# Nanobody mutants against phosphoenolpyruvate--glycerone phosphotransferase

Target, phosphoenolpyruvate--glycerone phosphotransferase (possibly one domain of it): MIGIILVSHSQKITDGTKEMIEEMTGKCDQVRIISAGGTGDGRIGTNAIMIMEAIEANKDCQNIFIFCDIGSAVLSSESAVDLIEDSELLSKVEIIDAPLVEGSFAVAVKSTVTQEKEEILSELSYL

Starting nanobody, numbered sequentially along the chain: QVQLQESGGGLVQAGGSLRLSCAASGNTIRIDEMGWYRQAPGKEREFVAAIDWGGRTIYADSVKGRFTISRDNAKNTVYLQMNSLKPEDTAVYYCASFDFRYWGQGTQVTVSS

Modelled complex:
């Protein structure tokens, strides 16, 4: 199982990205996508506690990839990663330096056909 | 200028309870994510608990089930209820915004065996 966490200042952006990916990949038991954008109360911003909840929801995944749009979304994601106490979980989590929409789509699609991290992340070289 | 002030620390026997408070004052900025951190002598500061505006919470594993973070948004105050205290909980407890822009001065908690 590959976990994908989407982080943006807008929940609508991460909800729409998740919806687009899932429409194109179909039902898949190999990929779990969590929309973790916005503040959790309908405002524009980020929320590191929501990101940490999304990490915990994916703790059974072999890898967890976080995609951010820009700016404080990266900082909030780094803050959430810094809270991880379980070293096994921490080793699975990576903040990916790739565009939110294009990168998460490429990784999600590749994750439907392979669970090998290096093969999955090789898709980012075409961006 | 936002200021954070902790209160409620003190000396307590192992197995006892304390309630810490963190009051925010100054020009009003909504602080969405607030947390408690602690630092024992000779150790690095460690995360204890955090809460967002809507009441989502997260806890360090060492305190889960014993500590409860809560907030009263009308009073700009965050609380840490500490139950079943252990000598290992002895530390200076700080409240802070999660982005670390604002920090309190700290309150000492000492748990005797």
């Amino acid at each position: 199982m590959i976990g994908i966490i989407l982080v943006s200042h807008s929940q609508k952006i991460t909800d729409g990205t998740k919806e687009m990916i899932e429409e194109m990949t179909g039902k898949c038991d190999q990929v779990r996508i969590i929309s973790a954008g916005g503040t959790g109360d309908g405002r524009i911003g980020t929320n590191a506690i929501m990101i940490m909840e999304a990490i915990e929801a994916n703790k059974d995944c072999q890898n967890i990839f976080i995609f951010c749009d820009i700016g404080s979304a990266v900082l909030s994601s780094e803050s959430a990663v810094d809270l991880i106490e379980d070293s096994e979980l921490l080793s699975k989590v990576e903040i990916i330096d790739a565009p939110l929409v294009e990168g998460s789509f490429a990784v999600a699609v590749k994750s439907t056909v392979t669970q090998e991290k290096e093969e999955i992340l090789s898709e980012l070289s075409y961006l | 200028q936002v200021q954070l002030q902790e209160s409620g620390g003190g000396l307590v026997q192992a197995g006892g309870s304390l309630r810490l408070s963190c009051a925010a004052s100054g020009n009003t900025i909504r602080i969405d994510e607030m947390g408690w951190y602690r630092q024992a002598p000779g150790k690095e500061r460690e995360f204890v608990a955090a809460i967002d505006w809507g009441g989502r919470t997260i806890y360090a594993d060492s305190v889960k089930g014993r500590f409860t973070i809560s907030r009263d948004n009308a009073k700009n105050t965050v609380y840490l209820q500490m139950n079943s205290l252990k000598p290992e909980d002895t530390a200076v407890y700080y409240c802070a915004s999660f982005d670390f822009r604002y920090w309190g001065q700290g309150t000492q908690v000492t748990v005797s065996s």

All structures and effects here come from computational prediction, and none has been confirmed by experiment.

## The binder's CDR3 and CDR1

Today's mutant is F100→Y, in CDR3. Predicted call: greatly enhances binding. The starting design has no reliable placement on the target, whereas the mutant settles into a pose with Y100 just grazing target L75. Tyrosine keeps the aromatic ring and adds a hydroxyl, which may suit a partly exposed site, but so light a contact does not explain so large a gain. This mutant becomes the parent sequence.

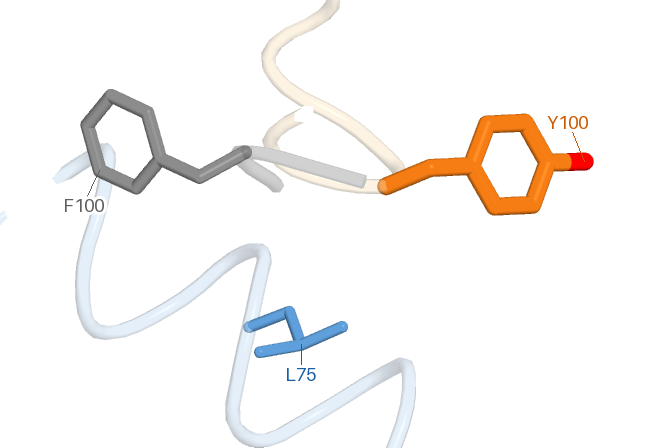
F100→Y near target L75, with the old binder laid onto the new pose; the old side chain is gray, the new one orange and target residues blue. These views use one predicted model apiece and draw its polar contacts as dashes; some don't hold up in repeat predictions, and the text doesn't count them.

It would seem that Y100→F/R101→E, both in CDR3, leaves predicted affinity for the target much lower. In the parent sequence, binder R101 lies against target L75 and E78, forms salt bridges with E78 and D82, and hydrogen-bonds to S79. The mutant cannot be placed with confidence. Glutamate would face two like charges, but the other mutation restores the starting phenylalanine, so the two effects cannot be separated. Neither is kept.

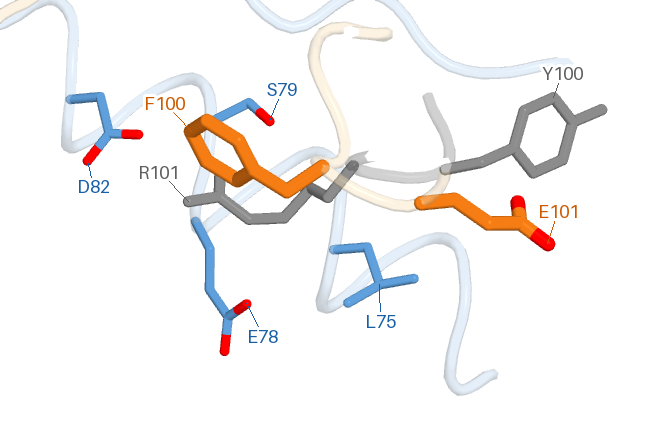
Y100→F/R101→E laid onto the earlier design's pose, with target L75, E78, S79 and D82.

With R30→Q/F98→N, in CDR1 and CDR3 respectively, the binder's predicted affinity falls sharply. Binder R30 starts close to target R43, a pairing of like charges. Binder F98 nestles against target A48, S79 and L83, while its backbone hydrogen-bonds to S79. The mutant has no dependable pose. Replacing a ring with a small polar amide could leave that largely nonpolar patch uncovered, though this pair cannot assign the loss to either mutation. The parent sequence stands.

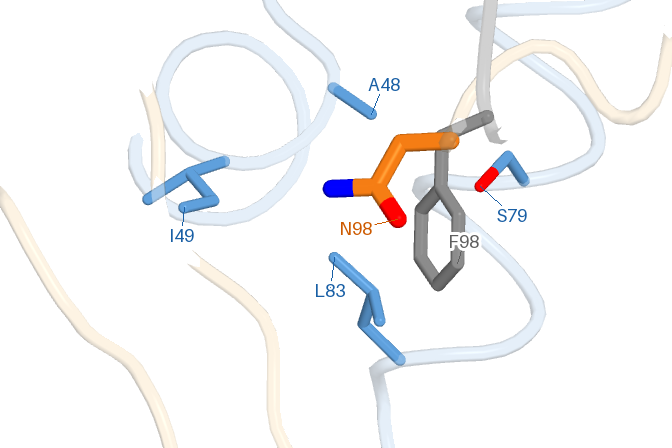
F98→N with target A48, I49, S79 and L83.

## CDR2 and the target helix around I49

Next is W53→F/I58→V, both in CDR2. Predicted call: enhances binding. Binder F53 rests against target R43, as the tryptophan does in the parent sequence. Binder V58 keeps the isoleucine's contacts with target I49 and M52 and adds L83. Both mutations trim a hydrophobic side chain, which perhaps lets the binder sit closer, but neither is tested alone. Both are carried into the new parent sequence.

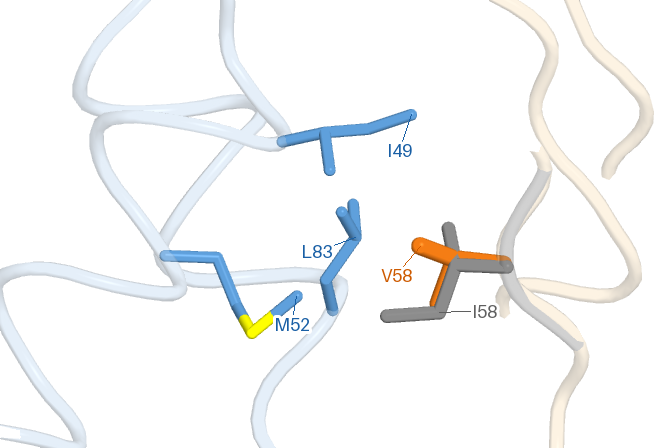
I58→V with target I49, M52 and L83.

It would seem that R56→K, also in CDR2, leaves predicted affinity about where it was. Lysine does the same work as arginine, leaning on target I49 and forming a salt bridge with E53. A long side chain with a positive tip appears to be enough here, whichever group carries the charge. The parent sequence keeps R56.

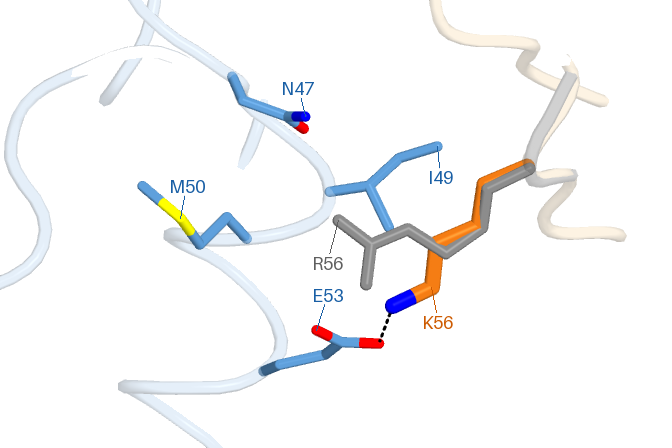
R56→K with target N47, I49, M50 and E53.

## CDR3 and the target helix around S79

With R101→W, the binder's modelled affinity for the target drops steeply. The arginine's salt bridges to target E78 and D82 go, along with its hydrogen bond to S79, and no convincing pose remains. Tryptophan offers plenty of surface for packing against L75, but it is uncharged and rigid, so it probably fits poorly beside two carboxylates. R101 stays.

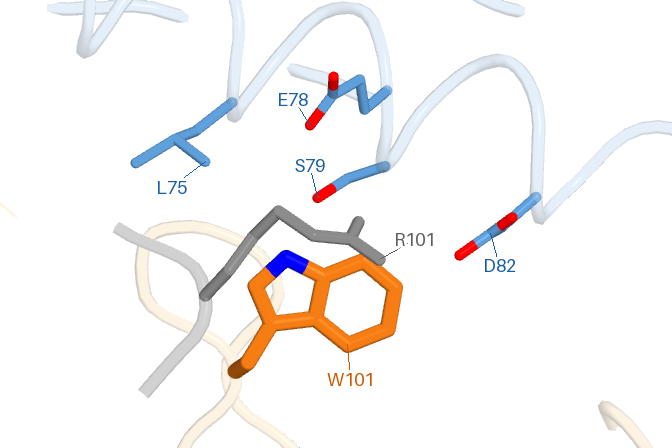
R101→W with target L75, E78, S79 and D82.

The same position now gets R101→D. Predicted call: greatly reduces binding. Again the model cannot settle the binder on the target. Aspartate is much shorter than arginine and brings a negative charge toward target E78 and D82, so attraction likely turns into repulsion. Here the charge reversal is tested alone, with Y100 intact. The mutant is dropped.

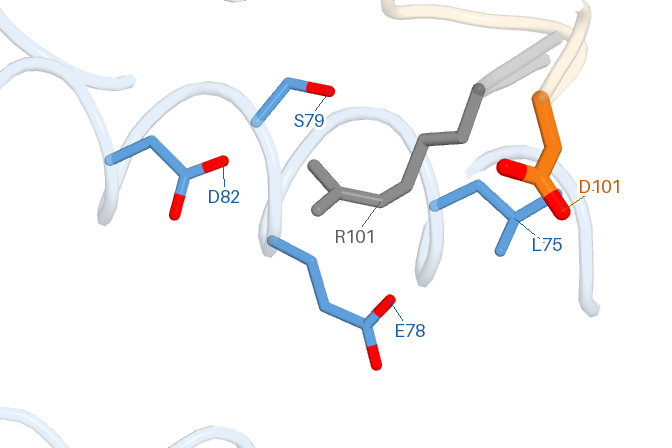
R101→D laid onto the earlier design's pose, with target L75, E78, S79 and D82.

It would seem that F98→Y leaves computed affinity far lower. The phenylalanine's fit against target A48, S79 and L83 gives way to an uncertain pose. The only addition is a hydroxyl, which may lack room or a hydrogen-bond partner in this patch. The same substitution is favorable at binder position 100, so its value depends on the surroundings. F98 is retained.

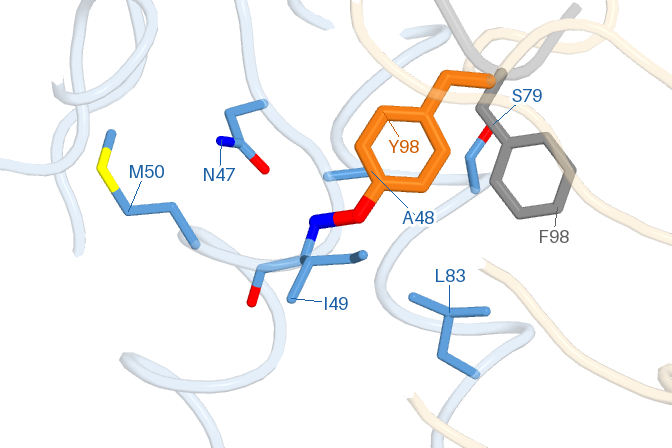
F98→Y with target N47, A48, I49, M50, S79 and L83.

With R30→E/F98→N, predicted affinity falls a long way. Binder E30 removes the like-charge pairing with target R43 but finds no stable contact of its own. Binder N98 keeps the backbone hydrogen bond to target S79 and loses the ring's packing on A48, S79 and L83.

Nearby, binder Y100 gains contact with target S79 and a hydrogen bond to D82, while framework Y37 lets go of D82 and R101 comes away from L75. Both mutants containing N98 fare badly, but both also alter position 30, so lost ring packing is only a plausible cause. The parent sequence is unchanged.

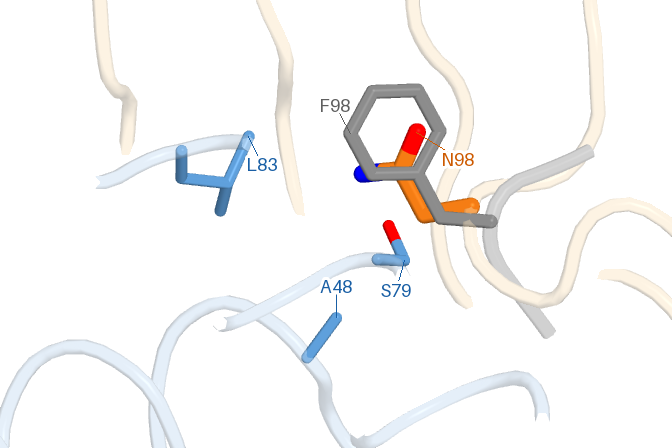
F98→N with target A48, S79 and L83.

## CDR1, CDR3 and the target surface around N47

The next mutation is E33→V, in CDR1. Predicted call: enhances binding. Glutamate lies against target N47 and A48 and hydrogen-bonds to the backbone of A48 and I49. Valine gives up those bonds but packs against all three residues, and neighboring binder D32 gains contact with target T39. Burying a carboxylate means stripping away its water, a cost the two hydrogen bonds may not repay, whereas a small nonpolar side chain is easily buried. V33 joins the parent sequence.

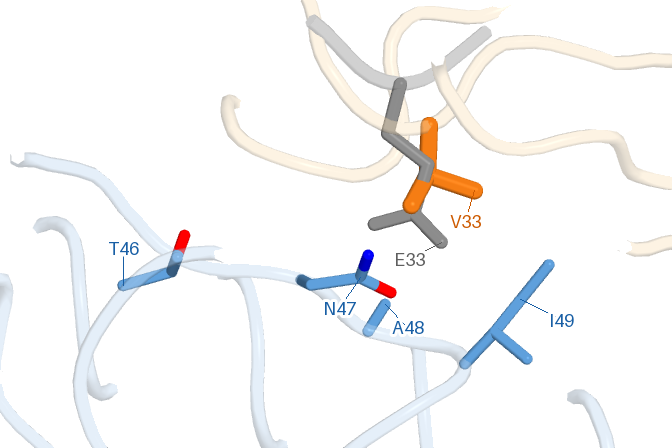
E33→V with target T46, N47, A48 and I49.

It would seem that R30→Y, in CDR1, makes little difference to predicted affinity. In the current parent sequence, binder R30 forms a salt bridge with target D41 but also lies against the positively charged R43. Tyrosine trades these for packing on target I44. Binder D32 picks up a hydrogen bond to target N47 while coming close to the like-charged D41. The gains and losses may cancel, and R30 stays.

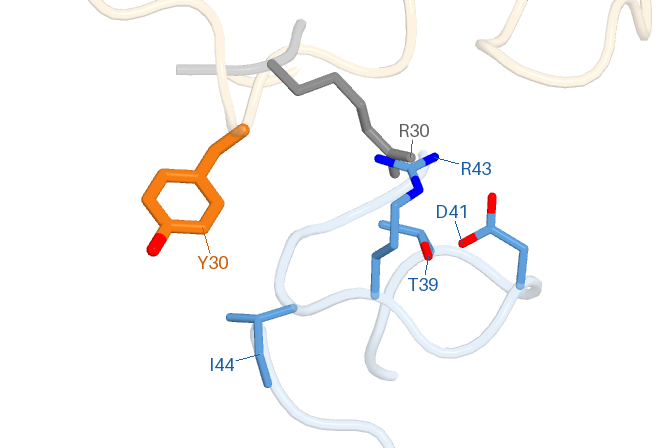
R30→Y with target T39, D41, R43 and I44.

With F98→E, in CDR3, the binder's computed affinity falls heavily. Glutamate makes many contacts: hydrogen bonds to target T46, S76 and the backbone of A48, packing on N47 and A48, and the retained backbone bond to S79. However, the ring's packing on S79 and L83 disappears. Binder V33 loses target A48 and Y37 loses D82, although Y100 gains S79 and a hydrogen bond to D82.

The new polar bonds apparently cannot make up for a buried charge and a missing ring. Every replacement tried at position 98 is more polar than phenylalanine, and every mutant carrying one does much worse. The parent sequence keeps F98.

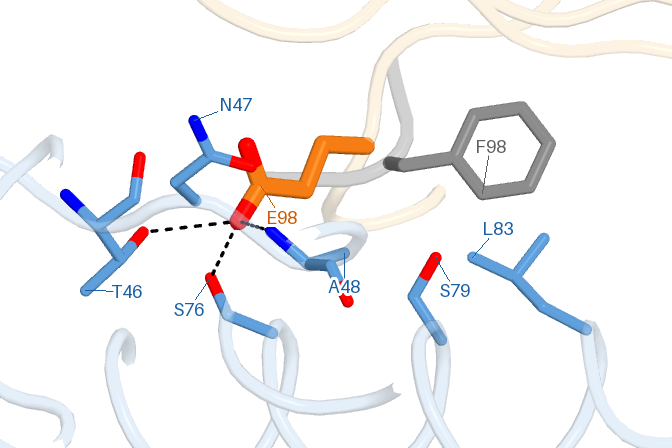
F98→E with target T46, N47, A48, S76, S79 and L83.

## The binder's loops and charged target residues

Back in CDR1, the mutation is R30→I. Predicted call: does essentially nothing to binding. Isoleucine loses the salt bridge to target D41 and only brushes R43, while binder D32 again ends up near D41. Arginine's attraction to D41 may be offset by repulsion from R43, leaving little to lose. The mutation is not carried forward.

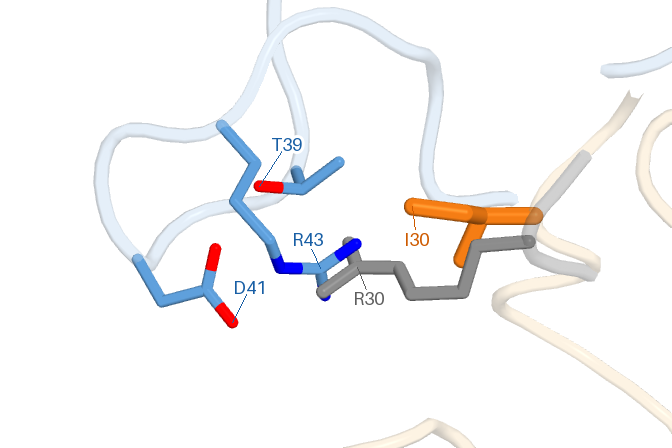
R30→I with target T39, D41 and R43.

It would seem that R30→N leaves expected affinity roughly unchanged. Asparagine holds no lasting contact with the target, and binder D32 slips off target T39. With aromatic, aliphatic and small polar replacements all about level with arginine, position 30 seems to contribute little overall. The parent sequence stays as it is.

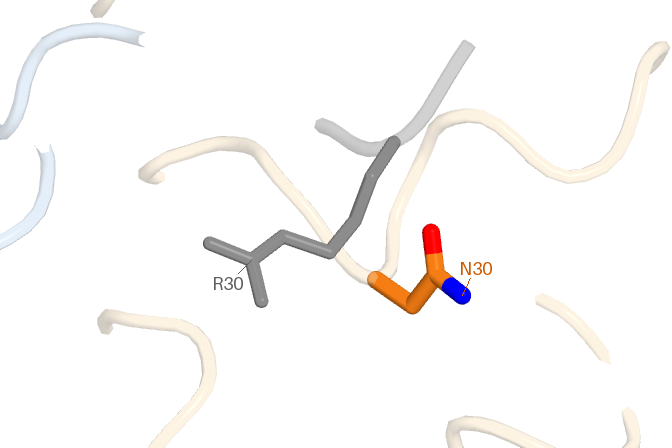
R30→N with the old binder laid onto the new pose, and no target residue near enough to be drawn.

With R101→G, in CDR3, predicted affinity falls. Removing the side chain erases its contacts with target L75, E78, S79 and D82, and glycine makes no consistent contact in their place. The loss is clear but milder than with tryptophan or aspartate, although those are tested on an earlier parent sequence. This suggests that arginine contributes in its own right, and that a bulky or acidic substitute adds a further penalty. R101 is kept.

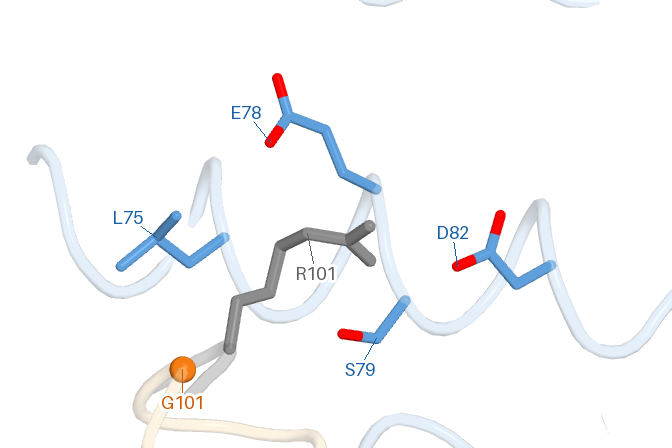
R101→G with target L75, E78, S79 and D82.

Today's mutation is D32→R, in CDR1. Predicted call: greatly reduces binding. Aspartate sits against target T39 and forms a salt bridge with R43, whereas arginine has no stable partner. The whole pose shifts, so binder V33 loses its packing on target A48 and R56 loses its packing on I49 and E53. A longer, positive side chain facing R43 probably pushes the loop away and disturbs the neighboring contacts. D32 stays.

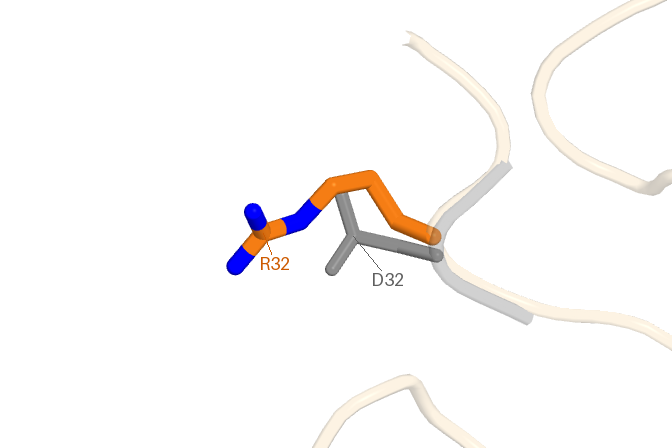
D32→R with the old binder laid onto the new pose, and no target residue near enough to be drawn.

## What the predictions favor

The best design carries E33→V/W53→F/I58→V/F100→Y. It has a confidently modelled interface and is predicted to bind far better than the starting nanobody.

Its sequence: QVQLQESGGGLVQAGGSLRLSCAASGNTIRIDVMGWYRQAPGKEREFVAAIDFGGRTVYADSVKGRFTISRDNAKNTVYLQMNSLKPEDTAVYYCASFDYRYWGQGTQVTVSS

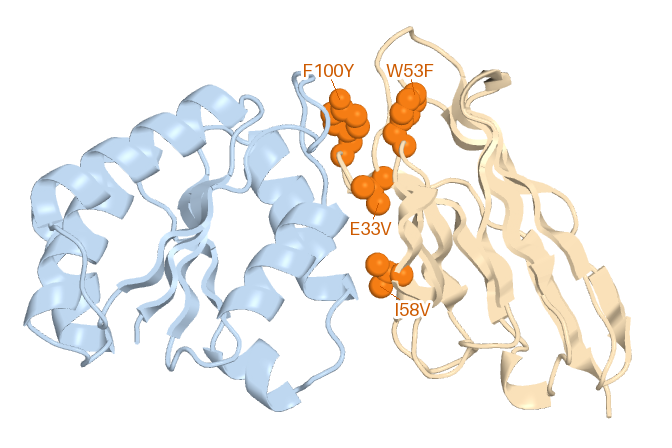
The whole final complex, with the target pale blue, the binder pale orange and side chains that differ from the start as orange spheres.

Along the target helix from S72 to L83, the predictions favor three CDR3 side chains. Position 101 needs arginine's reach and positive charge to meet target E78 and D82. Position 98 prefers an unsubstituted phenyl ring against target S79 and L83. Position 100 prefers tyrosine to phenylalanine, though its packing on target S72 in the final model does not reveal why. Framework Y37 on target D82 and F47 on L83 add contacts that are not tested by mutation.

Around target N47, I49 and M52, the models favor compact nonpolar side chains: V33 and V58, the latter supported only together with F53. Binder position 56 accepts arginine or lysine opposite target E53. Facing target R43, the short, acidic D32 is preferred to arginine, while nearby position 30 tolerates varied chemistry.

The predictions argue against acidic, bulky aromatic or absent side chains at binder position 101, added polarity at 98, glutamate at 33 and arginine at 32. At 33 and 98, nonpolar packing is favored even over side chains that make more hydrogen bonds.